The target is a FAS1 domain-containing protein from Rubrivirga, possibly a single domain of it.

Target sequence: MTQPELSTLVAAVQRADLVSALNGPGPYTVFAPIDPAWTMDLGEIDDDQLADVLTYHVVEGDYRSTELTDGMTLETLNGEELTIQTLQNRDPMMKVDDADIVYADIESSNGRVHLINLVLDPTRGSGAQ

Starting antibody Fv, numbered sequentially along each chain: VH: EVQLQQSGAELVRAGSSVKMSCKASGYTFTDPYMNWVKQRPGQGLEWIGYIDPEDGETKYNEKFKGKTTLTVDKSSSTAYMQLRSLTSEDSAVYFCARAMIPVNPGTMGYWGQGTTLTVSS VL: DIQMTQTTSSLSASLGDRVTISCRASQDILARLNWYQQKPDGTVKLLIYYAALLHSGVPSRFSGSGSGTDYSLTISNLEQEDIATYFCQQNEDEPFTFGGGTKLEIK

Co-folded model of the target and the binder:
């Protein structure tokens, strides 16, 4: 990932030793937290916990934003499911779990990236929290 | 390159209707929403509403319900705005503005050049 | 409706200056705030979305910040092409309202 607003995500992926896994053939869809989304203290979680969090942001398949529908669930590499919600009367109009999708459809060689405003929490399940 | 080409300036009588156009090119017309914005001289910008070009569904600022109708023609990649029962308060520049991406319909990433409407009494 | 206020309607600055334009919302808009530039010829461009994210092709001398009700656009190292009127817009709740604009002139 080469976006400057994703420097924290890149560092986290490197710390969790996930670079090789995410460079696989794919296709993958990544819900990528922007740097301001990282409000948690990463020093309080170990590398295995970080890997569980990061793999919750990755779904096998190439999902364009126009293919994400209200109530849709997506199984992550973590094994837990994300939930898509559409909102009315506001912008951004789409959430994954509790996070706003603030930008979408960044293409990569092995998939697609959507930018989100919060780090997703796999211990909360499908965003009902 | 995304381009929005709006129809030319209009001079119309009060009480009549006008329909202006916004022809899109350089992208898949049906994916992002099309917004419309009003700008009167010396007054700021007002969001009129948007239309989803895929299915024709609209959302309007309540202030403009009854005044405006937004439509699209998918075959010509053209969005339209009709204003009815014109008064001098409708004299303004009107912009079409395409959403930056589908999930941000009111974030207007690309703007037409504007169409000036003058309503004469 | 959420009201957006830009208390400074007009601003003069010199080439190379750093300029900050303020925008205030009548309620918390949760960073759902855009900045637009309207050139003297009337053309409009998106600069900043989601309070701080640069739209494609926007020079890095533009930056956005703020939270809650208070937001700002900063232009570092002013250039002649930055002569324009700058508008904020909230996207927290329809109708998506704009500030009154801040006209920037270079002396």
């Amino acid at each position: 990932m080469t976006q400057p607003e994703l420097s924290t995500l890149v560092a986290a992926v490197q710390r969790a030793d996930l670079v090789s896994a995410l460079n696989g053939p794919g296709p993958y869809t990544v819900f990528a937290p922007i740097d301001p989304a990282w409000t948690m203290d990463l020093g309080e979680i170990d590398d295995d916990q970080l890997a569980d969090v990061l793999t919750y942001h990755v779904v096998e398949g190439d999902y364009r934003s126009t293919e994400l529908t209200d109530g849709m669930t997506l199984e992550t590499l973590n094994g837990e499911e994300l939930t898509i919600q559409t909102l009315q009367n506001r912008d951004p109009m789409m959430k994954v779990d509790d996070a706003d999708i603030v930008y979408a459809d960044i293409e990569s060689s092995n998939g697609r990236v959507h930018l989100i405003n919060l780090v997703l929490d796999p211990t909360r399940g499908s965003g009902a929290q | 390159e995304v381009q929005l080409q709006q129809s030319g300036a209009e001079l119309v009588r009060a009480g009549s209707s006008v329909k202006m156009s916004c022809k899109a090119s350089g992208y898949t017309f049906t994916d992002p929403y099309m917004n419309w914005v009003k700008q009167r001289p010396g007054q700021g910008l007002e969001w009129i509403g948007y239309i989803d070009p895929e299915d024709g569904e609209t959302k309007y600022n309540e202030k403009f319900k009854g005044k405006t109708t937004l439509t699209v023609d998918k075959s010509s990649s053209t969005a339209y705005m009709q204003l009815r029962s014109l008064t001098s308060e409708d004299s303004a520049v009107y912009f079409c503005a395409r959403a930056m991406i589908p999930v941000n319909p009111g974030t207007m990433g690309y703007w037409g050049q504007g169409t000036t409407l003058t309503v004469s009494s | 409706d959420i009201q957006m206020t830009q208390t400074t309607s007009s601003l003069s600055a010199s080439l190379g200056d750093r300029v900050t334009i303020s925008c205030r919302a009548s309620q918390d808009i949760l960073a759902r705030l855009n900045w637009y530039q309207q050139k003297p010829d009337g053309t409009v461009k998106l600069l900043i979305y989601y309070a701080a994210l640069l739209h494609s092709g926007v020079p890095s001398r533009f930056s956005g910040s703020g939270s809650g009700t208070d937001y700002s656009l900063t232009i570092s190292n002013l250039e002649q092409e930055d002569i324009a009127t700058y508008f904020c817009q909230q996207n927290e709740d329809e109708p998506f309202t704009f500030g009154g604009g801040t006209k920037l002139e270079i002396k």

All structures and binding effects described here are computational predictions, not measurements.

## Candidate 1: VH Asn104 and VL Asp93

VH Asn104, in CDR-H3, packs against target Asp91 and Pro92 and hydrogen-bonds to the Val102 backbone. VL Asp93, in CDR-L3, only grazes target Asn89. Do VH Asn104 to Leu and VL Asp93 to Tyr together improve predicted binding?

No, they bring a large regression. The model finds no reliable binding arrangement, so there are no new contacts to explain it, and neither replacement can be singled out. The starting design remains the baseline.

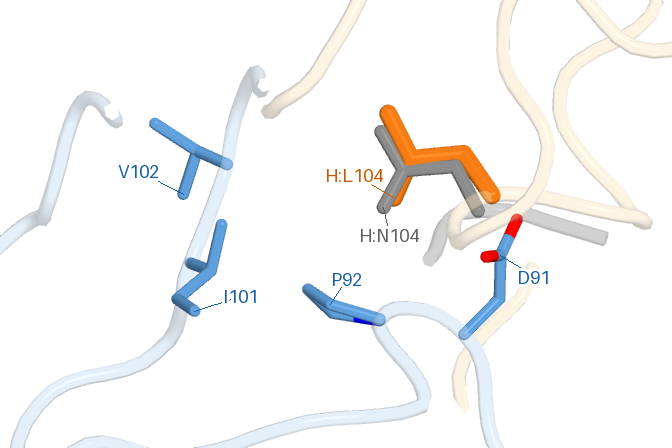
VH Asn104 to Leu near target Asp91, Pro92, Ile101 and Val102, with the old side chain gray, the new one orange and target residues blue. In every panel, a dashed line is a polar contact in that particular model; the text follows the consensus of the predictions, so the two can differ.

## Candidate 2: VL Asn91

VL Asn91, in CDR-L3, rests against target Asp91 and hydrogen-bonds to it, including backbone to backbone. Does VL Asn91 to Lys make the modelled association less stable?

No, it becomes more stable. Lysine keeps the backbone bond and packing and forms a salt bridge with Asp91. VH Asn104 also gains a hydrogen bond to Asp91, while losing its hold on target Pro92 and Val102. Pairing opposite charges probably outweighs the losses. This candidate becomes the baseline.

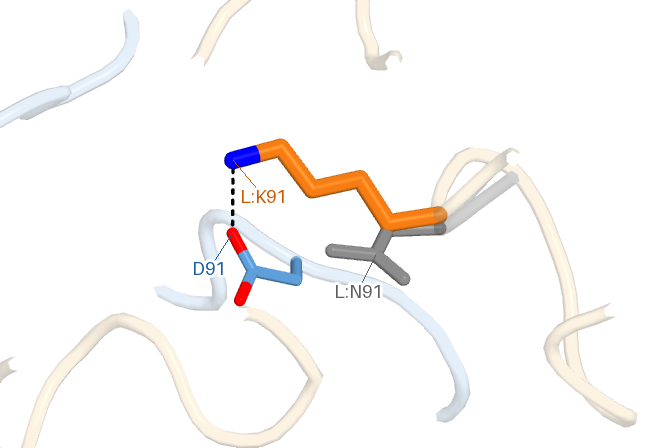
VL Asn91 to Lys beside target Asp91.

## Candidate 3: VH Pro105

VH Pro105, in CDR-H3, lies against target Asp91 and Met93. Is VH Pro105 to Arg predicted to be deleterious to binding?

Yes, it is deleterious. Arginine touches Met93 but forms no salt bridge with Asp91, and VH Asn104 trades its Asp91 hydrogen bond for one to the target Val102 backbone. Proline restricts backbone motion, so it may hold the loop in a shape that suits Asp91. The baseline keeps it.

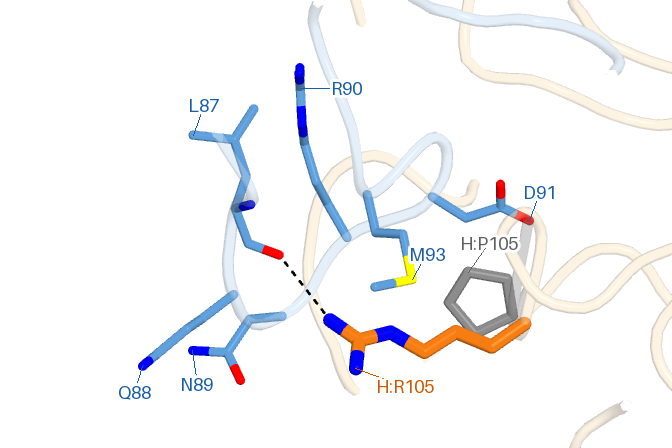
VH Pro105 to Arg among target Asn89, Arg90, Asp91 and Met93.

## Candidate 4: VL Asp93 and Glu94

In CDR-L3, VL Asp93 just brushes target Asn89, while VL Glu94 packs against it and shares a backbone hydrogen bond with it. Do VL Asp93 to Tyr and VL Glu94 to Tyr improve computed binding?

No, the pair is a regression. VL Tyr93 meets target Arg90 and VL Tyr94 meets Pro92, but both leave Asn89. VH Lys59 also loses Asn89, and VH Asn104 loses Asp91, while VH Asp31 gains target Arg64 and Thr66. Such scattered changes suggest that the antibody shifts off its original grip. Neither replacement is kept.

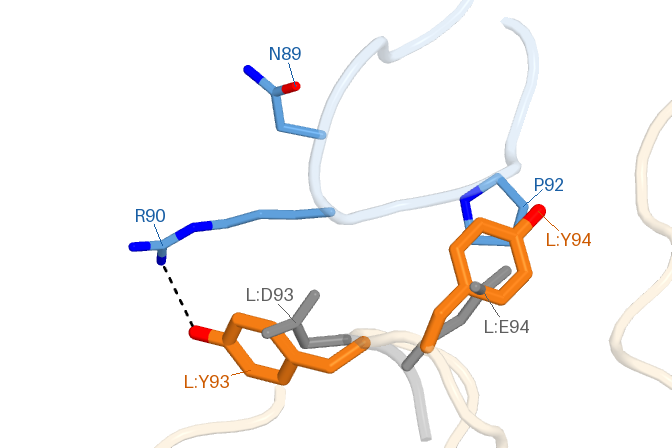
VL Asp93 to Tyr and VL Glu94 to Tyr with target Asn89, Arg90 and Pro92.

## Candidate 5: VH Asn104

In the current baseline, VH Asn104 packs against target Asp91 and hydrogen-bonds to it. Does VH Asn104 to Leu, on its own, weaken the predicted association?

No, association becomes more stable. Leucine gives up the hydrogen bond but packs against target Asp91, Pro92 and Val102, and VL Tyr50 gains packing on target Asp100. A medium-sized hydrophobic side chain seems to suit the nonpolar surface of Pro92 and Val102.

Candidate 1 also carried this leucine, but with VL Tyr93 and without VL Lys91, so its setting evidently matters. VH Leu104 joins VL Lys91 in the baseline.

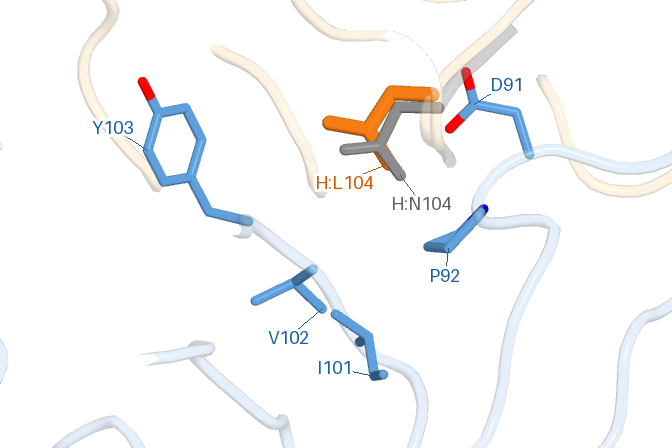
VH Asn104 to Leu beside target Asp91, Pro92, Ile101, Val102 and Tyr103.

## Candidate 6: VH Pro105 and VL Leu53

VH Pro105 contacts target Asp91 and Met93, and VL Leu53, in CDR-L2, contacts target Val102. Are VH Pro105 to Thr and VL Leu53 to Phe deleterious in the model?

Yes, together they are. Threonine keeps Met93 and bonds to Asp91 through its backbone, while phenylalanine reaches target Pro4 and Ile34 as well as Val102. VL Tyr50 loses its packing on target Asp100, but the added contacts leave the decline largely unexplained. Losing proline may again be costly, though the pair cannot establish that. The baseline stands.

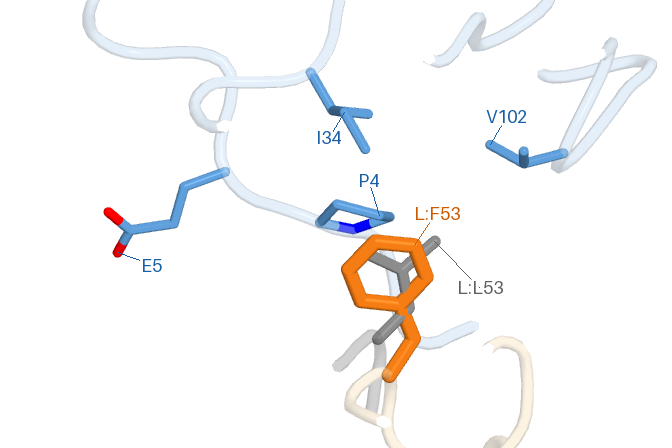
VL Leu53 to Phe near target Pro4, Glu5, Ile34 and Val102.

## Candidate 7: VL Tyr50

VL Tyr50, in CDR-L2, packs against target Pro92, Asp100, Val102 and Asn117, and hydrogen-bonds to Asp100 and Asn117. Is VL Tyr50 to Pro a predicted improvement?

No, it is a large regression. Proline retains only the Pro92 contact. Tyrosine offers a broad ring for nonpolar surfaces and a hydroxyl for polar partners, and losing both probably explains the fall. The baseline keeps tyrosine.

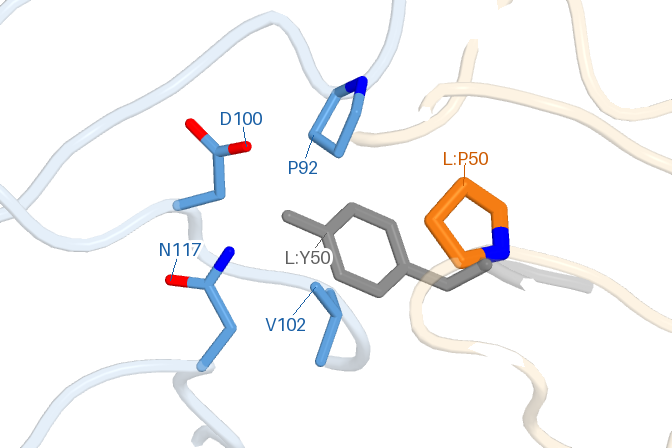
VL Tyr50 to Pro with target Pro92, Asp100, Val102 and Asn117.

## Candidate 8: VH Thr107 and VL Tyr50

VH Thr107, in CDR-H3, hydrogen-bonds to target Asp91 through both backbone and side chain. VL Tyr50 spans target Pro92, Asp100, Val102 and Asn117. Do VH Thr107 to Pro and VL Tyr50 to Asn destabilize the modelled complex?

Yes, severely, and no dependable placement on the target emerges. Proline has neither a backbone NH nor a hydroxyl to offer Asp91, and asparagine lacks tyrosine's ring and reach. Either loss could be responsible, and both replacements are dropped.

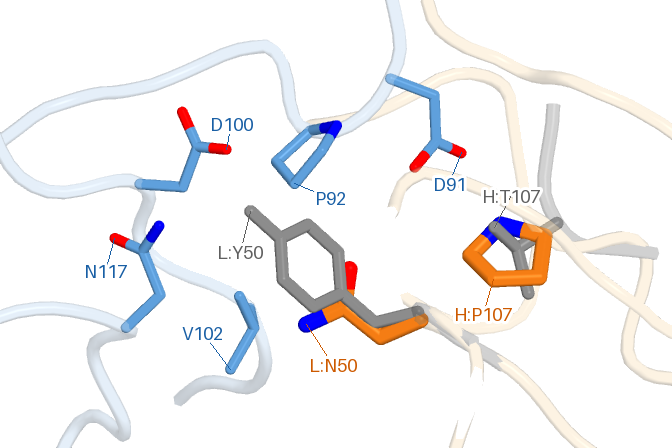
VL Tyr50 to Asn and VH Thr107 to Pro, laid onto the baseline's pose, with target Asp91, Pro92, Asp100, Val102 and Asn117.

## Candidate 9: VH Leu104

VH Leu104 sits against target Asp91, Pro92 and Val102. Is VH Leu104 to Asp expected to harm binding?

Yes, it is strongly deleterious, and the model cannot settle on a bound arrangement. Aspartate would put a negative charge beside Asp91 and against a nonpolar patch. Since the similarly shaped, neutral asparagine was accommodated here, charge is the likely problem. Leucine stays.

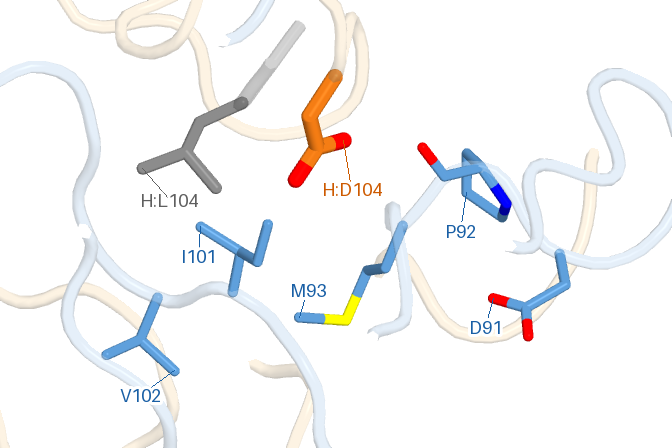
VH Leu104 to Asp near target Asp91, Pro92, Met93, Ile101 and Val102.

## Candidate 10: VL Tyr50

VL Tyr50 combines packing on target Pro92 and Val102 with hydrogen bonds to Asp100 and Asn117. Does VL Tyr50 to Leu give better predicted binding?

No, it gives a large regression. Leucine keeps Pro92 and Val102 but loses Asp100 and Asn117 entirely, and neighboring VL Tyr49 comes away from target Tyr103. Hydrophobic packing alone appears insufficient: like proline, leucine cannot engage the polar residues. The baseline is unchanged.

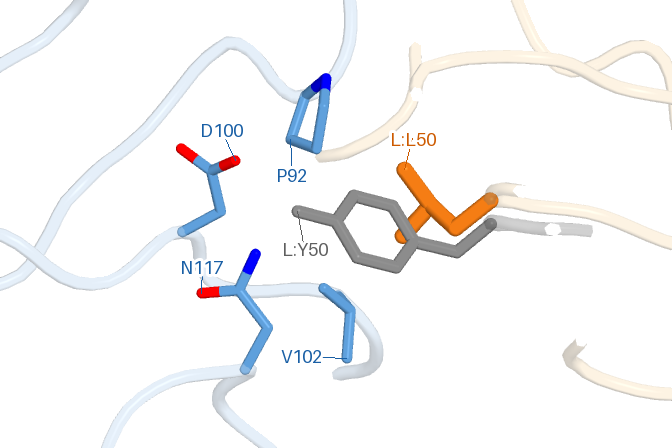
VL Tyr50 to Leu facing target Pro92, Asp100, Val102 and Asn117.

## Candidate 11: VL Phe96

VL Phe96, in CDR-L3, lies against target Asn89 and Arg90. Does VL Phe96 to Asn make the computed association less stable?

Yes, it becomes less stable. Asparagine makes no lasting target contact, and VL Glu94 loses its backbone bond to Asn89, although VL Glu92 gains one to Arg90. The aromatic ring probably acts as a platform for this target loop, which the smaller side chain cannot supply. Phenylalanine is retained.

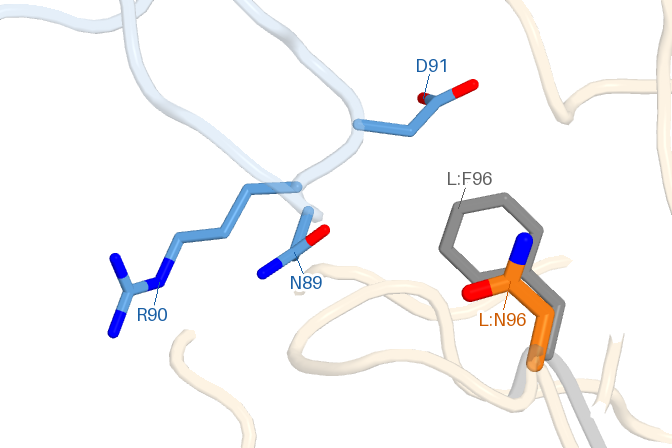
VL Phe96 to Asn near target Asn89, Arg90 and Asp91.

## Candidate 12: VL Tyr49

VL Tyr49, a framework residue just before CDR-L2, packs against target Tyr103. Is VL Tyr49 to Gln deleterious to predicted binding?

Yes, greatly so, leaving no trustworthy model of the complex. The Tyr103 contact alone hardly explains so large an effect. The ring may also brace neighboring binder loops, a job that flexible, polar glutamine would do poorly. The baseline keeps tyrosine.

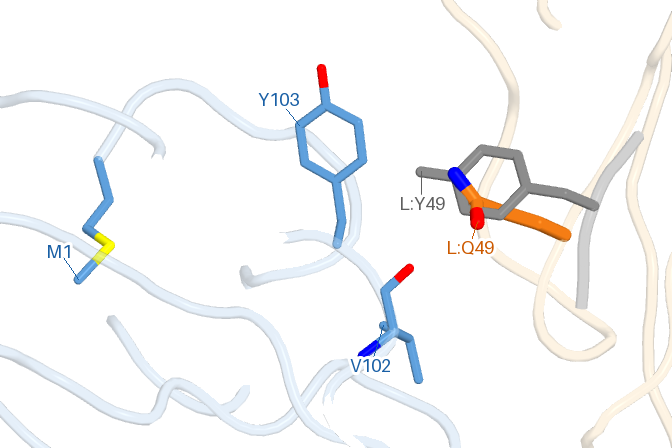
VL Tyr49 to Gln near target Met1, Val102 and Tyr103.

## Candidate 13: VH Leu104

VH Leu104 packs on target Asp91, Pro92 and Val102. Does VH Leu104 to Phe represent an improvement in modelled binding?

No, it is a large regression. Phenylalanine keeps those contacts and adds target Ile101 and Tyr103, but VL Tyr50 loses packing on target Asp100 and VL Phe96 loses target Arg90. The ring may be too bulky, disturbing how VL sits even as it touches more of the target itself. Leucine remains in the baseline.

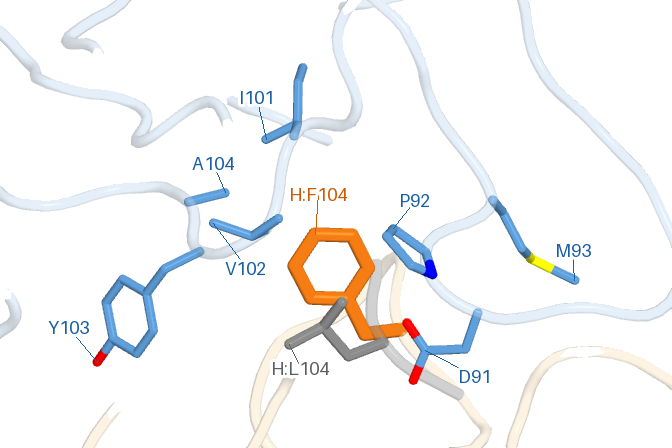
VH Leu104 to Phe among target Asp91, Pro92, Ile101, Val102 and Tyr103.

## Candidate 14: VH Ile101 and VL Lys91

VH Ile101, in CDR-H3, packs against target Tyr103 and Ala104. VL Lys91 holds target Asp91 through packing, a backbone hydrogen bond and a salt bridge. Do VH Ile101 to Asn and VL Lys91 to Thr loosen the predicted association?

No, it becomes more stable. Asparagine preserves the packing and adds a hydrogen bond to the target Ala104 backbone. Threonine keeps the Asp91 packing and backbone bond, exchanging the salt bridge for a further hydrogen bond to that residue's backbone. VH Val103 also gains target Ile101, Tyr103 and Ala104.

A closer fit along this target strand may explain the gain, though neither replacement can claim it alone. Both enter the baseline, showing that the salt bridge is dispensable in this combination.

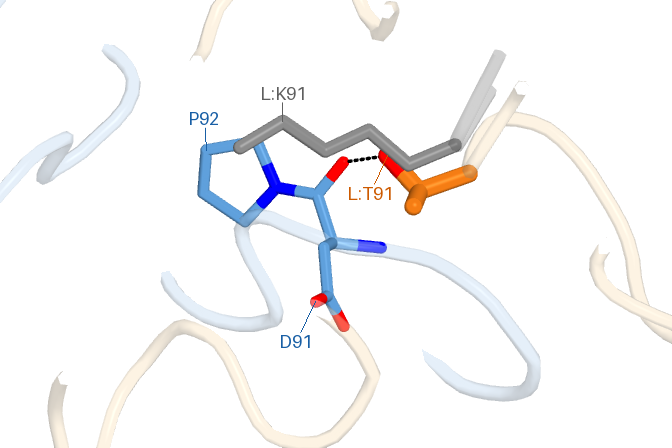
VL Lys91 to Thr beside target Asp91 and Pro92.

## Candidate 15: VL Glu92

VL Glu92, in CDR-L3, forms a salt bridge and a backbone hydrogen bond with target Arg90. Is VL Glu92 to Asp deleterious to computed binding?

No, it is neutral. Aspartate preserves both interactions, probably because the long, flexible arginine can meet an acid of either length. The baseline keeps glutamate.

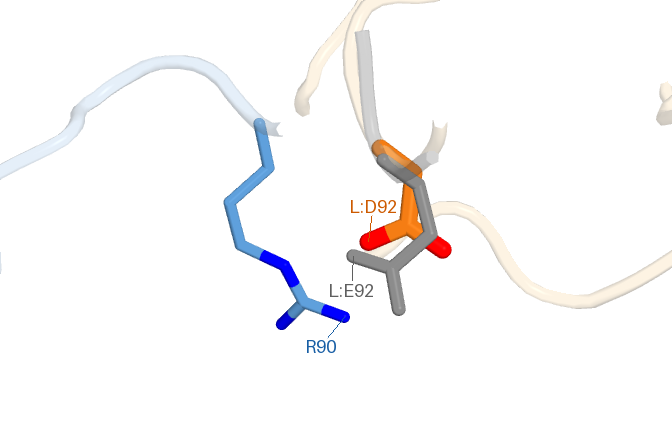
VL Glu92 to Asp beside target Arg90.

## Candidate 16: VL Arg32

VL Arg32, in CDR-L1, packs against target Asp91 and Pro92, bonds to the Asp91 backbone and forms a salt bridge with Asp100. It also lies near the like charges of target Arg90 and Lys95. Does VL Arg32 to Ser improve predicted binding?

No, binding is neither better nor worse. Serine keeps the bond to the Asp91 backbone and adds one to Arg90, while the packing, the salt bridge and VL Glu92's backbone bond to Arg90 disappear. Relief from repulsion may balance these losses. Arginine stays.

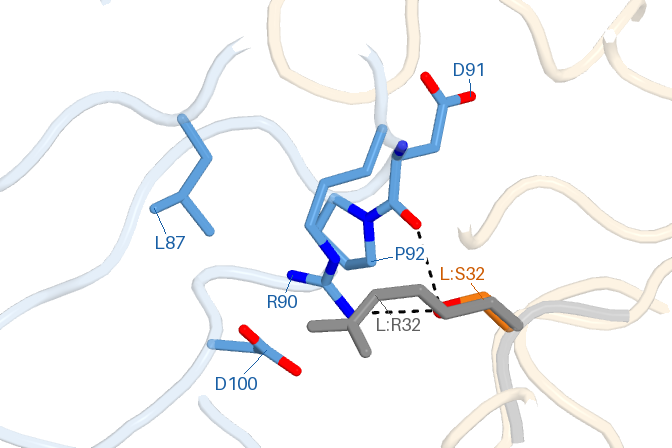
VL Arg32 to Ser near target Arg90, Asp91, Pro92 and Asp100.

## Candidate 17: VH Pro32

VH Pro32, in CDR-H1, has no persistent contact with the target. Does VH Pro32 to Phe make the modelled association less stable?

No, stability is about the same. Phenylalanine also stays clear of the target, which probably explains the indifference, although VH Val103 loses its contact with target Tyr103. The replacement is not adopted.

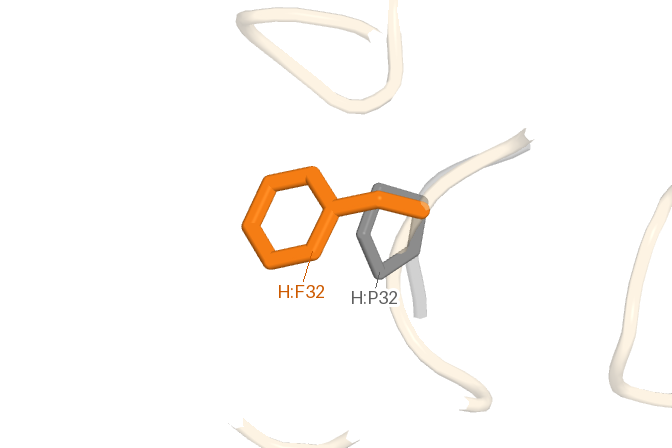
VH Pro32 to Phe, with no target residue close enough to be drawn.

## The resulting design and what the target favors

Candidate 14 is the best design overall, with a confidently modelled interface and far better predicted binding than the start. Its net replacements are VH Ile101 to Asn, VH Asn104 to Leu and VL Asn91 to Thr.

Final sequence: VH: EVQLQQSGAELVRAGSSVKMSCKASGYTFTDPYMNWVKQRPGQGLEWIGYIDPEDGETKYNEKFKGKTTLTVDKSSSTAYMQLRSLTSEDSAVYFCARAMNPVLPGTMGYWGQGTTLTVSS VL: DIQMTQTTSSLSASLGDRVTISCRASQDILARLNWYQQKPDGTVKLLIYYAALLHSGVPSRFSGSGSGTDYSLTISNLEQEDIATYFCQQTEDEPFTFGGGTKLEIK

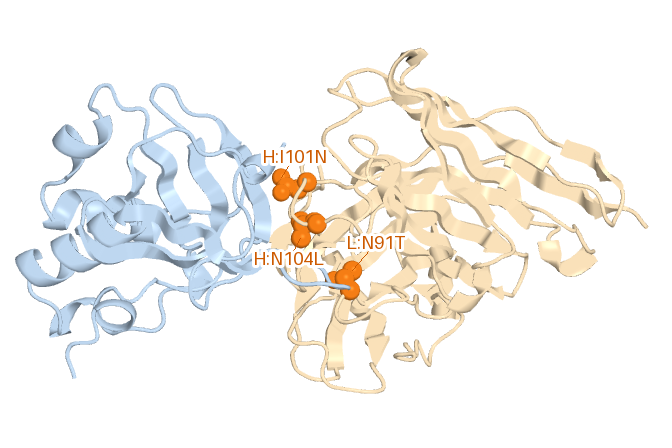
The whole final complex, with the target pale blue, the binder pale orange and side chains that differ from the start as orange spheres.

The predictions favor a close grip on the target loop from Asn89 to Met93. Target Asp91 is its center, hydrogen-bonded by VH Gly106, VH Thr107 and VL Thr91, with VH Pro105 packed alongside. Target Arg90 suits either acid at VL 92, and the aromatic VL Phe96 supports both it and Asn89, which VH Lys59 and VL Glu94 also hold.

Around target Pro92 and Val102, the predictions favor a medium hydrophobic residue at VH 104 and tyrosine at VL 50, which also reaches target Asp100 and Asn117. Along target Tyr103 and Ala104, they favor packing by VH Val103 and hydrogen bonding by VH Asn101, tested only together with VL Thr91. VL Tyr49 is worth keeping, although it has no steady target contact in the final model. VL 32 and VH 32 each tolerate the alternative tried.

The models argue against a negative charge or bulky ring at VH 104, giving up VH Pro105, paired tyrosines at VL 93 and 94, and removing the aromatic side chains at VL 49, 50 or 96.